# Mutational analysis of a nanobody against a deazaflavin-dependent oxidoreductase

The target is a bacterial deazaflavin-dependent oxidoreductase of the nitroreductase family.

Target sequence: MQERTVPQEPPYLYLTTTGRRSGRPHQIEIWFTTHEGRCFVISERAESADWVRNLRREPRVTISVGSRDAAPIAARARVLAAGRERALWDAVRARSVEKYGWGDGLVVEIEPSAER

Starting nanobody, numbered sequentially along the chain: QVQLVESGGGLVQAGGTLKLSCAASGSISSIGELAWYRQAPGKQRELVASIFINGNTYYADSVKGRFTISKDNAENTLYLRMNSLKPEDTAVYYCKADPSPSVSEDAYWGQGTQVTVSS

Predicted starting complex, target first:
């Protein structure tokens, strides 16, 4: 019997944003972490990434955790303000470094929406 | 372009061991994520194991405790040691290299190596 059965967070979140020009859904496969019940993703290209620009215009997004086929979850995305939210910003980046060895980018919070 | 070539597959009895290799045509030391996937007939390709640049690993629940992912930066080679093999591990195993941190984009894939586990 294995004594050390520790749940392991999968490496990918499948994030769907609304294209800011096309209006069409655009799904990406992206690393993620969790912190205090919320999901976080980090943009290497910061504000210049299309998915960041999309979610700034339309913050309602859809996520599937761990697999493209996982049940989609409605969520709301927001870009963290590093100066105003320094503790959370630093904690999320540190957790990403712990999980993947990288955390140097713009932090985006993804909070699942209340049920519909 | 990074080319990936898998080897080490074959036919093995249940309970047996295989070690897969994935030789890369270039340096793997700075690649953010290296991974093994597998695809059984009629099924979607699924993640088996990942190793990240910091050495941390992830294993699918179905293989945890039986499989070990590792890499050798000097030899530019990714490995998967598979112990206690079961018939349900039968699949084509693929090597993946994802050089970009965070967003998966333009990952490189090998052509695959067949693993067949007989009862």
């Amino acid at each position: 019997m294995q004594e050390r059965t520790v749940p392991q967070e999968p490496p990918y979140l499948y994030l769907t944003t609304t294209g800011r020009r096309s209006g069409r859904p655009h799904q990406i496969e992206i690393w993620f972490t969790t912190h205090e019940g919320r999901c976080f993703v980090i943009s290497e290209r910061a504000e210049s990434a299309d998915w960041v620009r999309n979610l700034r215009r339309e913050p309602r997004v859809t996520i599937s955790v761990g697999s493209r086929d996982a049940a989609p979850i409605a969520a709301r995305a927001r870009v963290l303000a590093a100066g105003r939210e320094r503790a959370l910003w630093d904690a999320v980046r540190a957790r990403s470094v712990e999980k993947y060895g990288w955390g140097d980018g713009l932090v985006v919070e993804i909070e699942p929406s209340a049920e519909r | 372009q990074v080319q990936l070539v898998e080897s080490g597959g074959g036919l093995v009895q249940a309970g047996g061991t295989l070690k897969l290799s994935c030789a890369a045509s270039g340096s793997i030391s700075s690649i953010g994520e290296l991974a093994w996937y597998r695809q059984a007939p009629g099924k979607q390709r699924e993640l088996v194991a990942s190793i990240f640049i910091n050495g941390n690993t992830y294993y699918a629940d179905s293989v945890k405790g039986r499989f070990t992912i590792s890499k050798d930066n000097a030899e530019n080679t990714l490995y998967l040691r598979m112990n206690s093999l079961k018939p349900e591990d039968t699949a084509v195993y693929y090597c993946k290299a994802d050089p970009s941190p965070s967003v998966s984009e333009d990952a490189y894939w090998g052509q695959g190596t067949q693993v067949t586990v007989s009862s």

All structures and effects on binding described here are computational predictions, not measurements.

## E33M

The CDR1 mutation E33M leaves predicted binding essentially unchanged, so the starting nanobody remains the template, the best design so far on which each mutant is built. Binder E33 lies against target Y12 and hydrogen bonds to target Y12 and W31. Methionine gives up the bonds but still contacts Y12, suggesting that nonpolar contact with the ring can compensate.

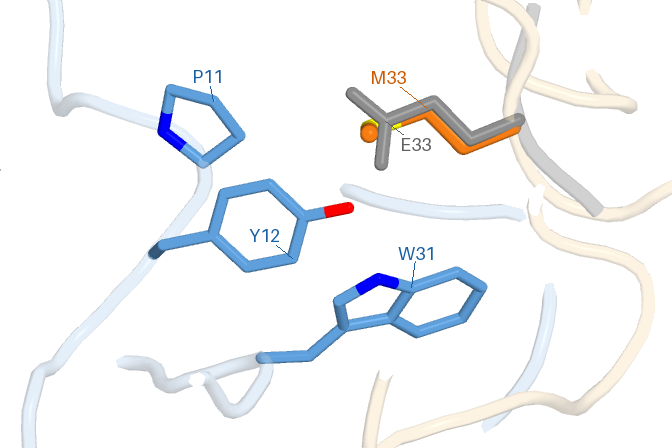
E33M near target P11, Y12 and W31, with the old side chain in gray, the new one in orange and target residues in blue. The close-ups each come from a single predicted structure, whose polar contacts are dashed; the description keeps to bonds found in a majority of the models.

## N54Q/S102W

N54Q/S102W is computed to be strongly unfavorable. In CDR2, binder N54 hydrogen bonds to the backbone of target V97 and E98, whereas the longer glutamine bonds to E98 and K99. In CDR3, binder S102 pairs backbone to backbone with target W31 and also bonds to the backbone of target I42. Tryptophan loses these bonds and rests against target W31, E44 and W102. The salt bridge from binder K96 to target E29 also disappears. Either mutation could be responsible for the decline.

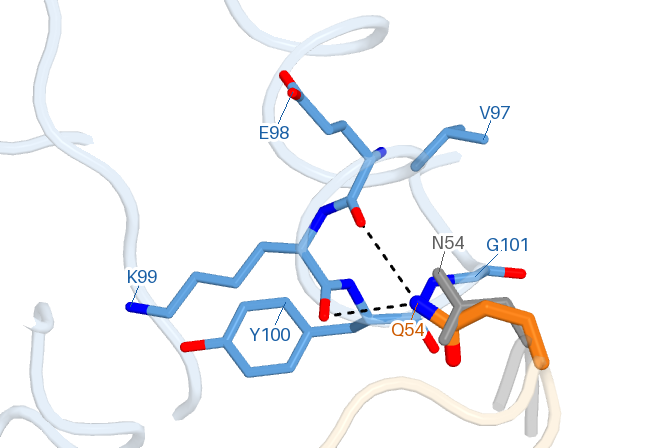
N54Q beside target residues V97 to G101.

## F52E/N56R

Predicted binding is much weaker with F52E/N56R. In the template, binder F52 sits among target P11, W31 and Y100, and binder N56 hydrogen bonds to the backbone of target E98. The mutant cannot be placed reliably, so its contacts are unknown. A carboxylate probably suits the ring-lined site at position 52 poorly, although the arginine may contribute.

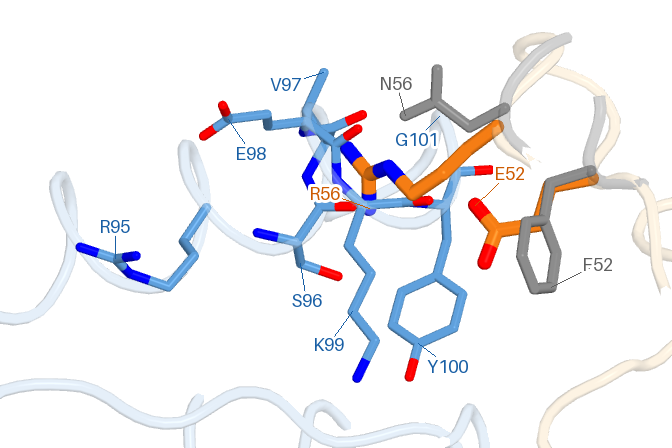
F52E/N56R overlaid on the template's pose, with target residues R95 to G101.

## Y59S/S102F

The Y59S/S102F mutant has weaker predicted binding. Binder Y59 bonds through its backbone to target Q8, which the serine only grazes. Phenylalanine at binder position 102 behaves like tryptophan, contacting target W31, E44 and W102 while forfeiting the bonds to the W31 and I42 backbones. This recurrence suggests that a small polar residue lets CDR3 approach the target strands closely, though neither aromatic substitution is tested alone.

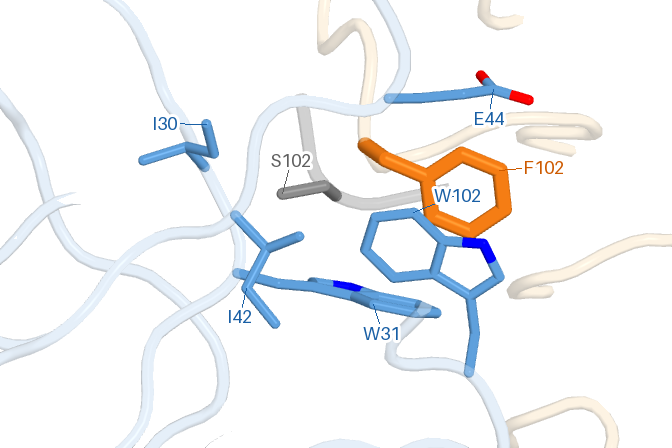
S102F among target I30, W31, I42, E44 and W102.

## F52M/Y58D

F52M/Y58D is computed to be highly unfavorable. It removes the ring of binder F52 together with that of binder Y58, which lies along target Q8, E9, P10 and P11. No dependable arrangement of the complex emerges. Aspartate would plausibly cover the prolines poorly and bring a negative charge near target E9, but its effect cannot be separated from that of methionine.

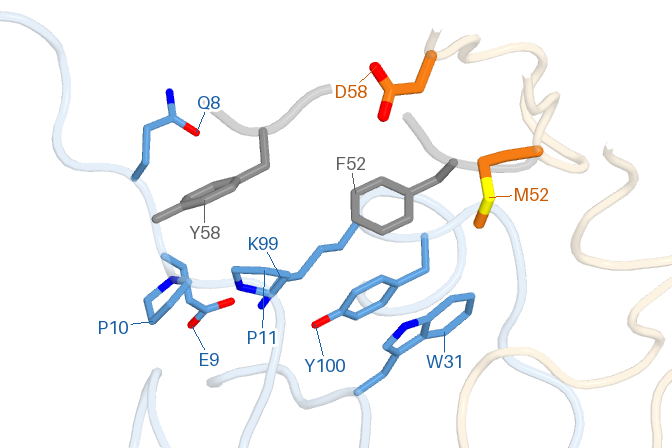
F52M/Y58D with target Q8 to P11, W31, K99 and Y100.

## N56Y

N56Y alone makes predicted binding much weaker. The hydrogen bond from binder N56 to the backbone of target E98 is lost, and tyrosine bonds instead to the backbone of target E9, on a different segment. The short amide appears to match the distance to the target helix in a way that the bulky phenol does not.

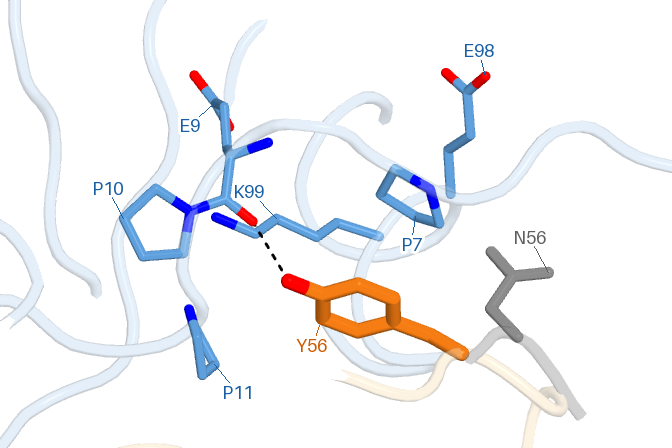
N56Y with target P7, E9, P10, P11, E98 and K99.

## F52N/S104D

F52N/S104D is strongly unfavorable in the computation. Asparagine at binder position 52 exchanges the contacts with target P11, W31 and Y100 for contact and a hydrogen bond with target K99. Binder S104 pairs with the backbone of target E29. Aspartate loses that backbone pairing and puts a like charge near E29, although it forms a salt bridge with target R68. Binder E33 also loses its hydrogen bonds. Both reduced aromatic contact and charge repulsion may be involved.

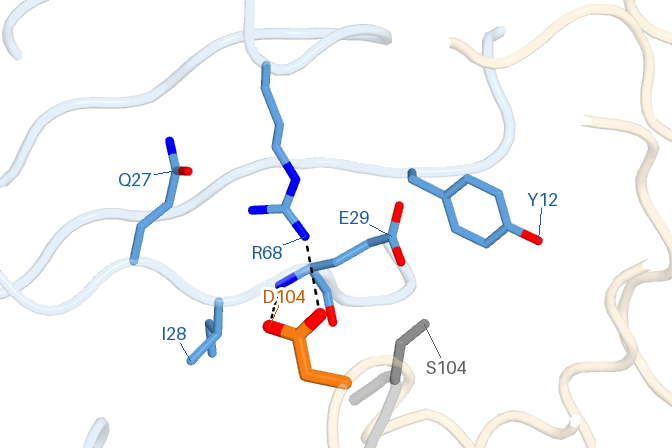
S104D near target Y12, Q27, I28, E29 and R68.

## N54D/Y58F

With N54D/Y58F, predicted binding is far weaker. Phenylalanine preserves the contacts of binder Y58 along target Q8 to P11. Aspartate at binder position 54 stays against target G101 but no longer bonds to the V97 and E98 backbone, and binder E33 loses its bond to target W31. N54D is the likelier cause, since a carboxylate cannot donate hydrogen bonds to backbone carbonyls, but it is not isolated here.

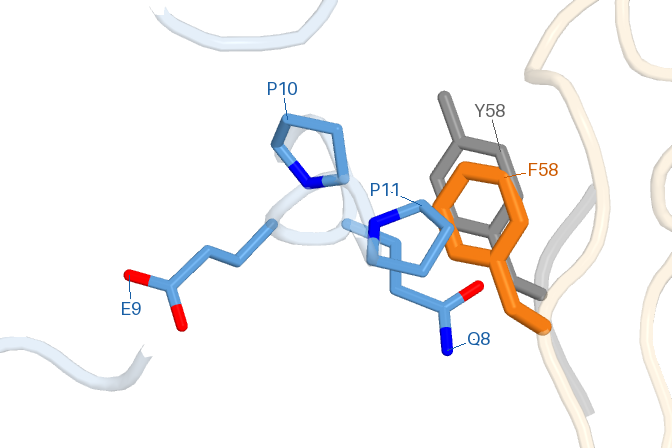
Y58F alongside target Q8, E9, P10 and P11.

## K96T/P101V

K96T/P101V is computed to be neutral and is not carried forward. Binder K96 hydrogen bonds to target Y12 and forms a salt bridge with target E29, whereas threonine makes no persistent contact. Valine at binder position 101 meets target W31, E44 and W102, as proline does. The lysine's interactions thus seem dispensable, unless valine offsets their loss.

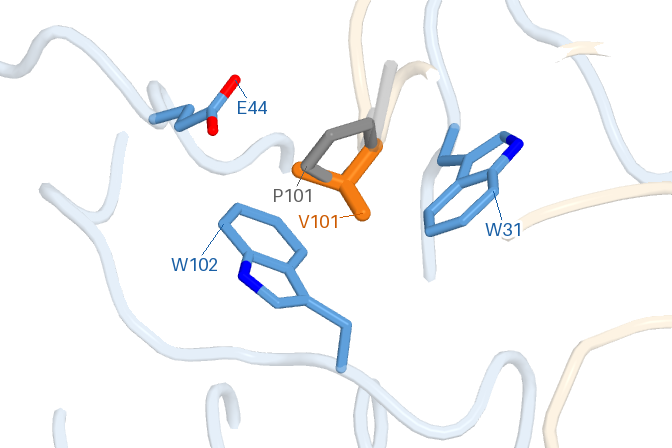
P101V against target W31, E44 and W102.

## I53L/V103I

Predicted binding is weaker for I53L/V103I. Binder I53 rests on target G101, while leucine only brushes target Y100. Binder V103 fits against target I28, I30 and W51, and isoleucine loses W51 despite being larger. Both mutations preserve hydrophobicity, so side-chain shape probably matters at one or both sites.

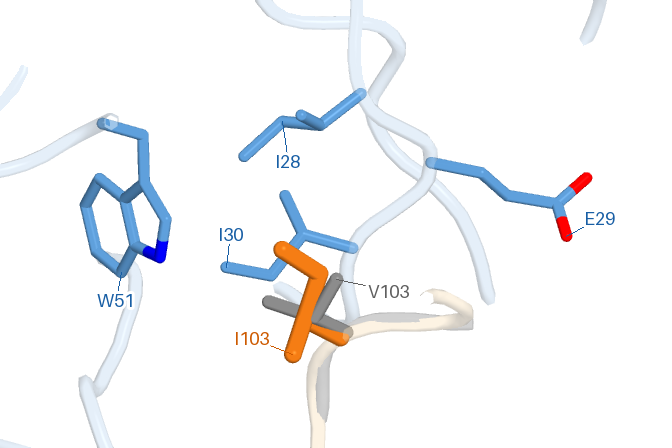
V103I with target I28, E29, I30 and W51.

## F52L/Y58W

F52L/Y58W is computed to be unfavorable. Leucine at binder position 52 retains target Y100 but not P11 or W31, and tryptophan at binder position 58 retains target Q8, P10 and P11 but not E9. Binder I53 also leaves target G101. The penalty is milder than in the earlier F52 mutants, perhaps because both sites keep sizeable nonpolar side chains.

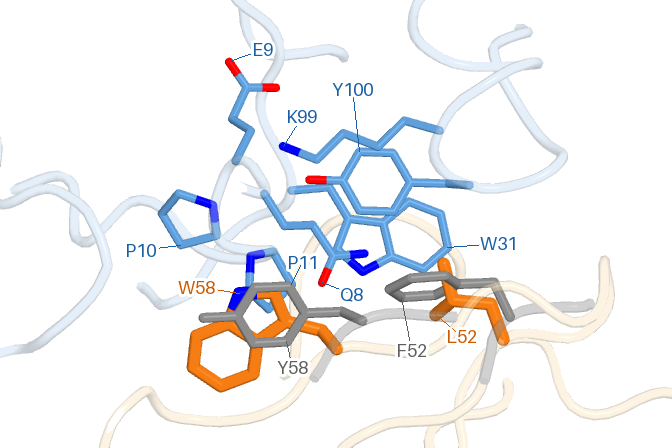
F52L/Y58W with target Q8 to P11, W31, K99 and Y100.

## D98N

D98N gives stronger predicted binding, and this mutant becomes the template. Binder D98 in CDR3 sits close to the similarly charged target E29. Asparagine is about the same size but neutral, and it makes no lasting target contact, so the gain probably reflects relief of repulsion. Elsewhere, binder Y37 gains a hydrogen bond to target Y12 and binder S102 settles against target W31, while binder V103 loses contact with target I28.

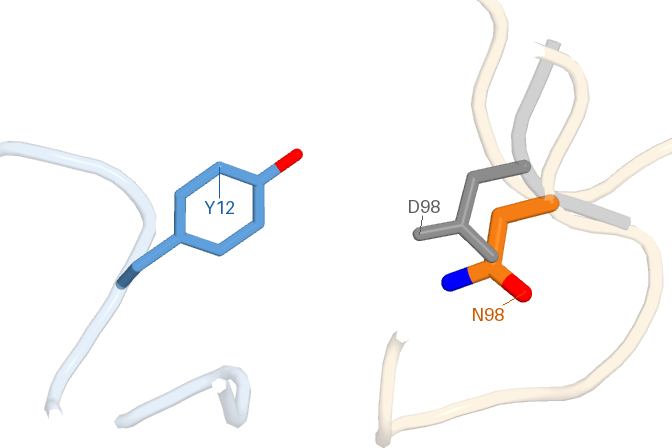
D98N with target Y12.

## N54T/Y58R

On the new template, N54T/Y58R makes predicted binding much weaker. The mutant's position on the target is too uncertain for contacts to be assigned. It lacks both the amide that bonds to the backbone of target V97 and E98 and the ring that covers target P10 and P11, and either absence could explain the result.

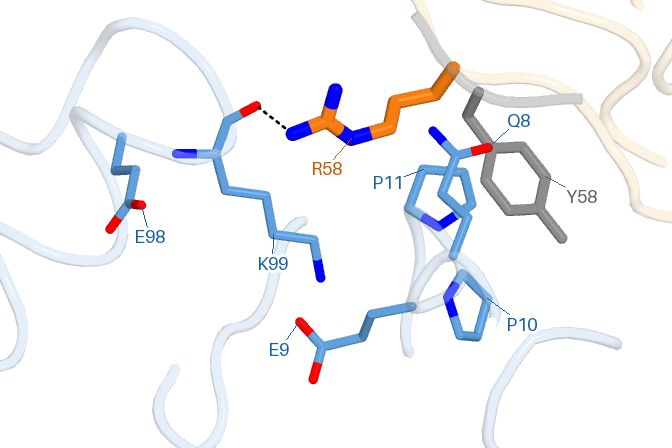
Y58R with target Q8 to P11, E98 and K99.

## N56I/P101R

The N56I/P101R combination is computed to be unfavorable. In this template, binder N56 bonds to the backbone of target E98 and K99, which isoleucine merely skims. Arginine at binder position 101 keeps the proline's contacts and adds a bond from its own backbone to target E44. Binder N54 also loses its bond to target E98, and binder S102 its contact with target W102. Given the N56Y result, removal of the amide is a plausible cause.

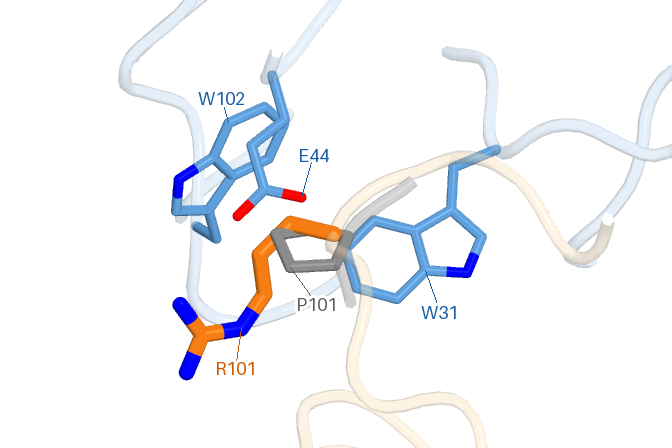
P101R beside target W31, E44 and W102.

## G32P/P101Y

G32P/P101Y is computed to be favorable, and both mutations join D98N in the template. Binder G32 has only marginal contact with target W31 and Y100, whereas proline rests against W31. Tyrosine at binder position 101 maintains contact with target W31, E44 and W102, and its backbone bonds to E44. Binder N54 additionally reaches target Y100. Better coverage of the target tryptophans, perhaps with a stiffer CDR1, may explain the gain, but neither mutation can be credited alone.

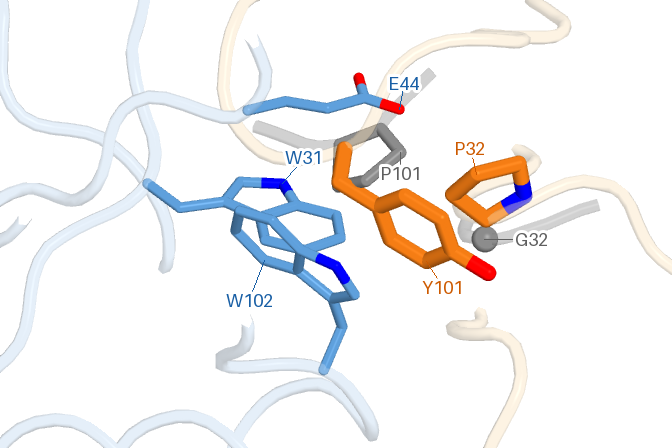
G32P/P101Y with target W31, E44 and W102.

## E33V/F52V

Predicted binding becomes far weaker with E33V/F52V. Valine at binder position 33 touches target W31 but loses the contact with Y12 and the hydrogen bonds to Y12 and W31. Valine at binder position 52 reaches only target Y100. Binder P32, Y37 and I53 also lose their respective contacts with target W31, Y12 and G101. The short, branched side chains seem unable to span this aromatic surface.

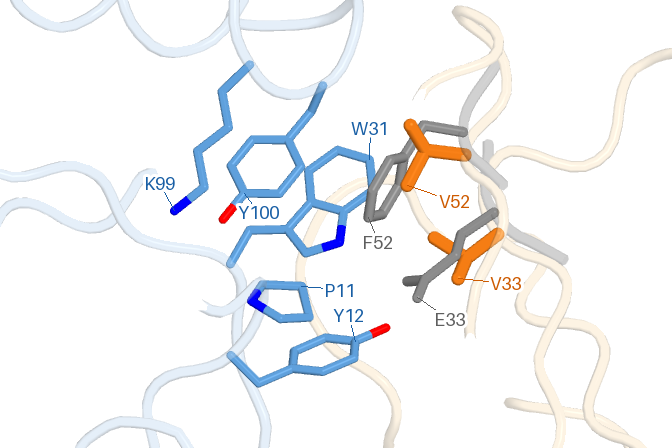
E33V/F52V with target P11, Y12, W31, K99 and Y100.

## S100N/S104R

Predicted binding is stronger with S100N/S104R, and both mutations enter the template. Binder position 100 stays peripheral, with only glancing contact to target E44 after mutation. Arginine at binder position 104 gives up the serine's additional hydrogen bond to target E29 but keeps the backbone pairing and extends across target Y12 and W31. Binder V103 regains target I28, while binder Y37 loses its bond to target Y12 and binder L47 and F52 lose target P11.

The broader contact and a positive charge near target E29 may account for the gain, in keeping with the opposite outcome of the S104D-containing mutant. However, no salt bridge is seen, and S104R is not tested alone.

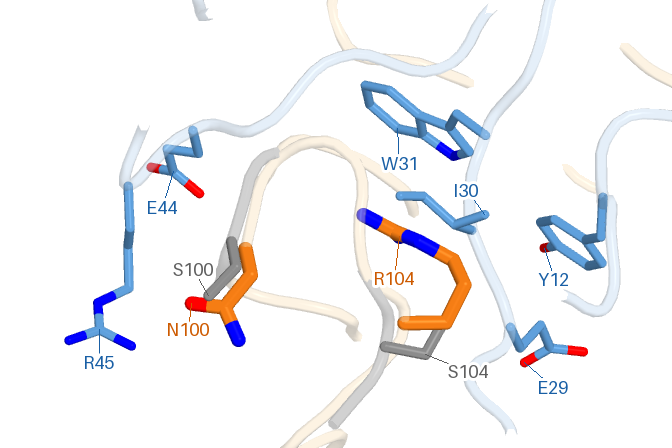
S100N/S104R with target Y12, E29, I30, W31, E44 and R45.

## Y59F

Y59F has no appreciable effect on predicted binding and is not retained. Binder Y59 has little contact with target Q8 in this template, and phenylalanine bonds to Q8 through its backbone. The tyrosine hydroxyl appears to contribute little.

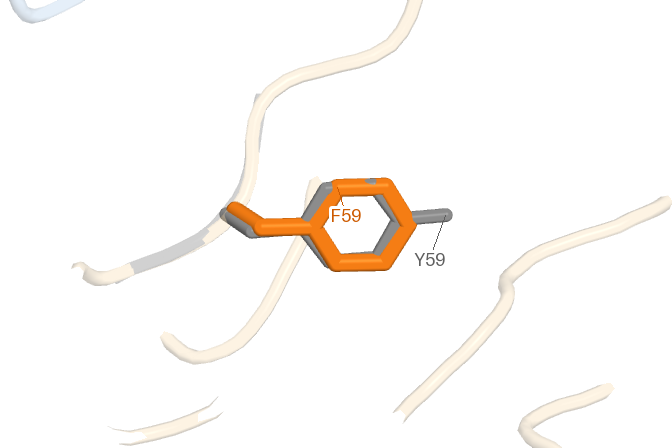
Y59F, with no target residue near enough to be shown.

## G32P/D98N/S100N/P101Y/S104R

The best design overall combines G32P/D98N/S100N/P101Y/S104R. Its predicted binding is much stronger than that of the starting nanobody, and its interface is modelled with confidence.

Final sequence: QVQLVESGGGLVQAGGTLKLSCAASGSISSIPELAWYRQAPGKQRELVASIFINGNTYYADSVKGRFTISKDNAENTLYLRMNSLKPEDTAVYYCKANPNYSVREDAYWGQGTQVTVSS

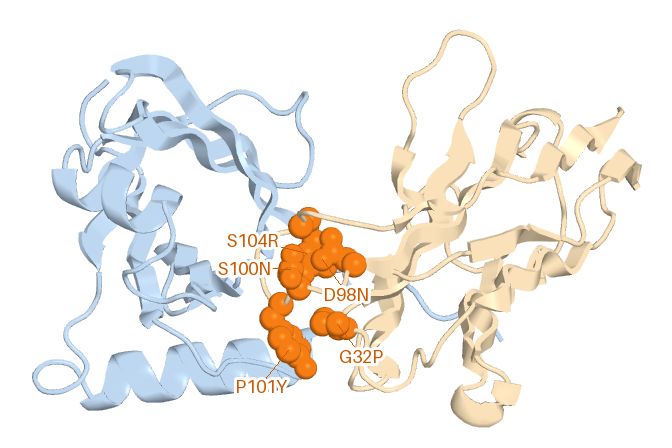
The final complex, with the target in pale blue, the nanobody in pale orange and side chains that differ from the start as orange spheres.

The predictions favor a CDR3 that pairs with the backbone of target E29 and W31. This goes with a small serine at binder position 102 and a valine at 103 that fits against target I28, I30 and W51. Near target E29, they favor neutral asparagine over aspartate at binder position 98, the only gain traced to a single mutation. Binder P32, Y101 and R104, each introduced as part of a pair, cover the aromatic surface formed by target Y12, W31 and W102.

In CDR2, the predictions favor phenylalanine at binder position 52 against target W31 and Y100, isoleucine at 53 against target G101, and tyrosine at 58 over target P10 and P11. Asparagines at binder positions 54 and 56 supply short hydrogen-bond donors to the backbone of target V97 to K99. Binder positions 33, 59 and 96 tolerate methionine, phenylalanine and threonine, respectively.

The changes to avoid, mostly inferred from paired mutations, are acidic side chains near target E29, bulky rings at binder position 102, loss of the aromatic rings at 52 and 58, and replacement of either asparagine at 54 or 56.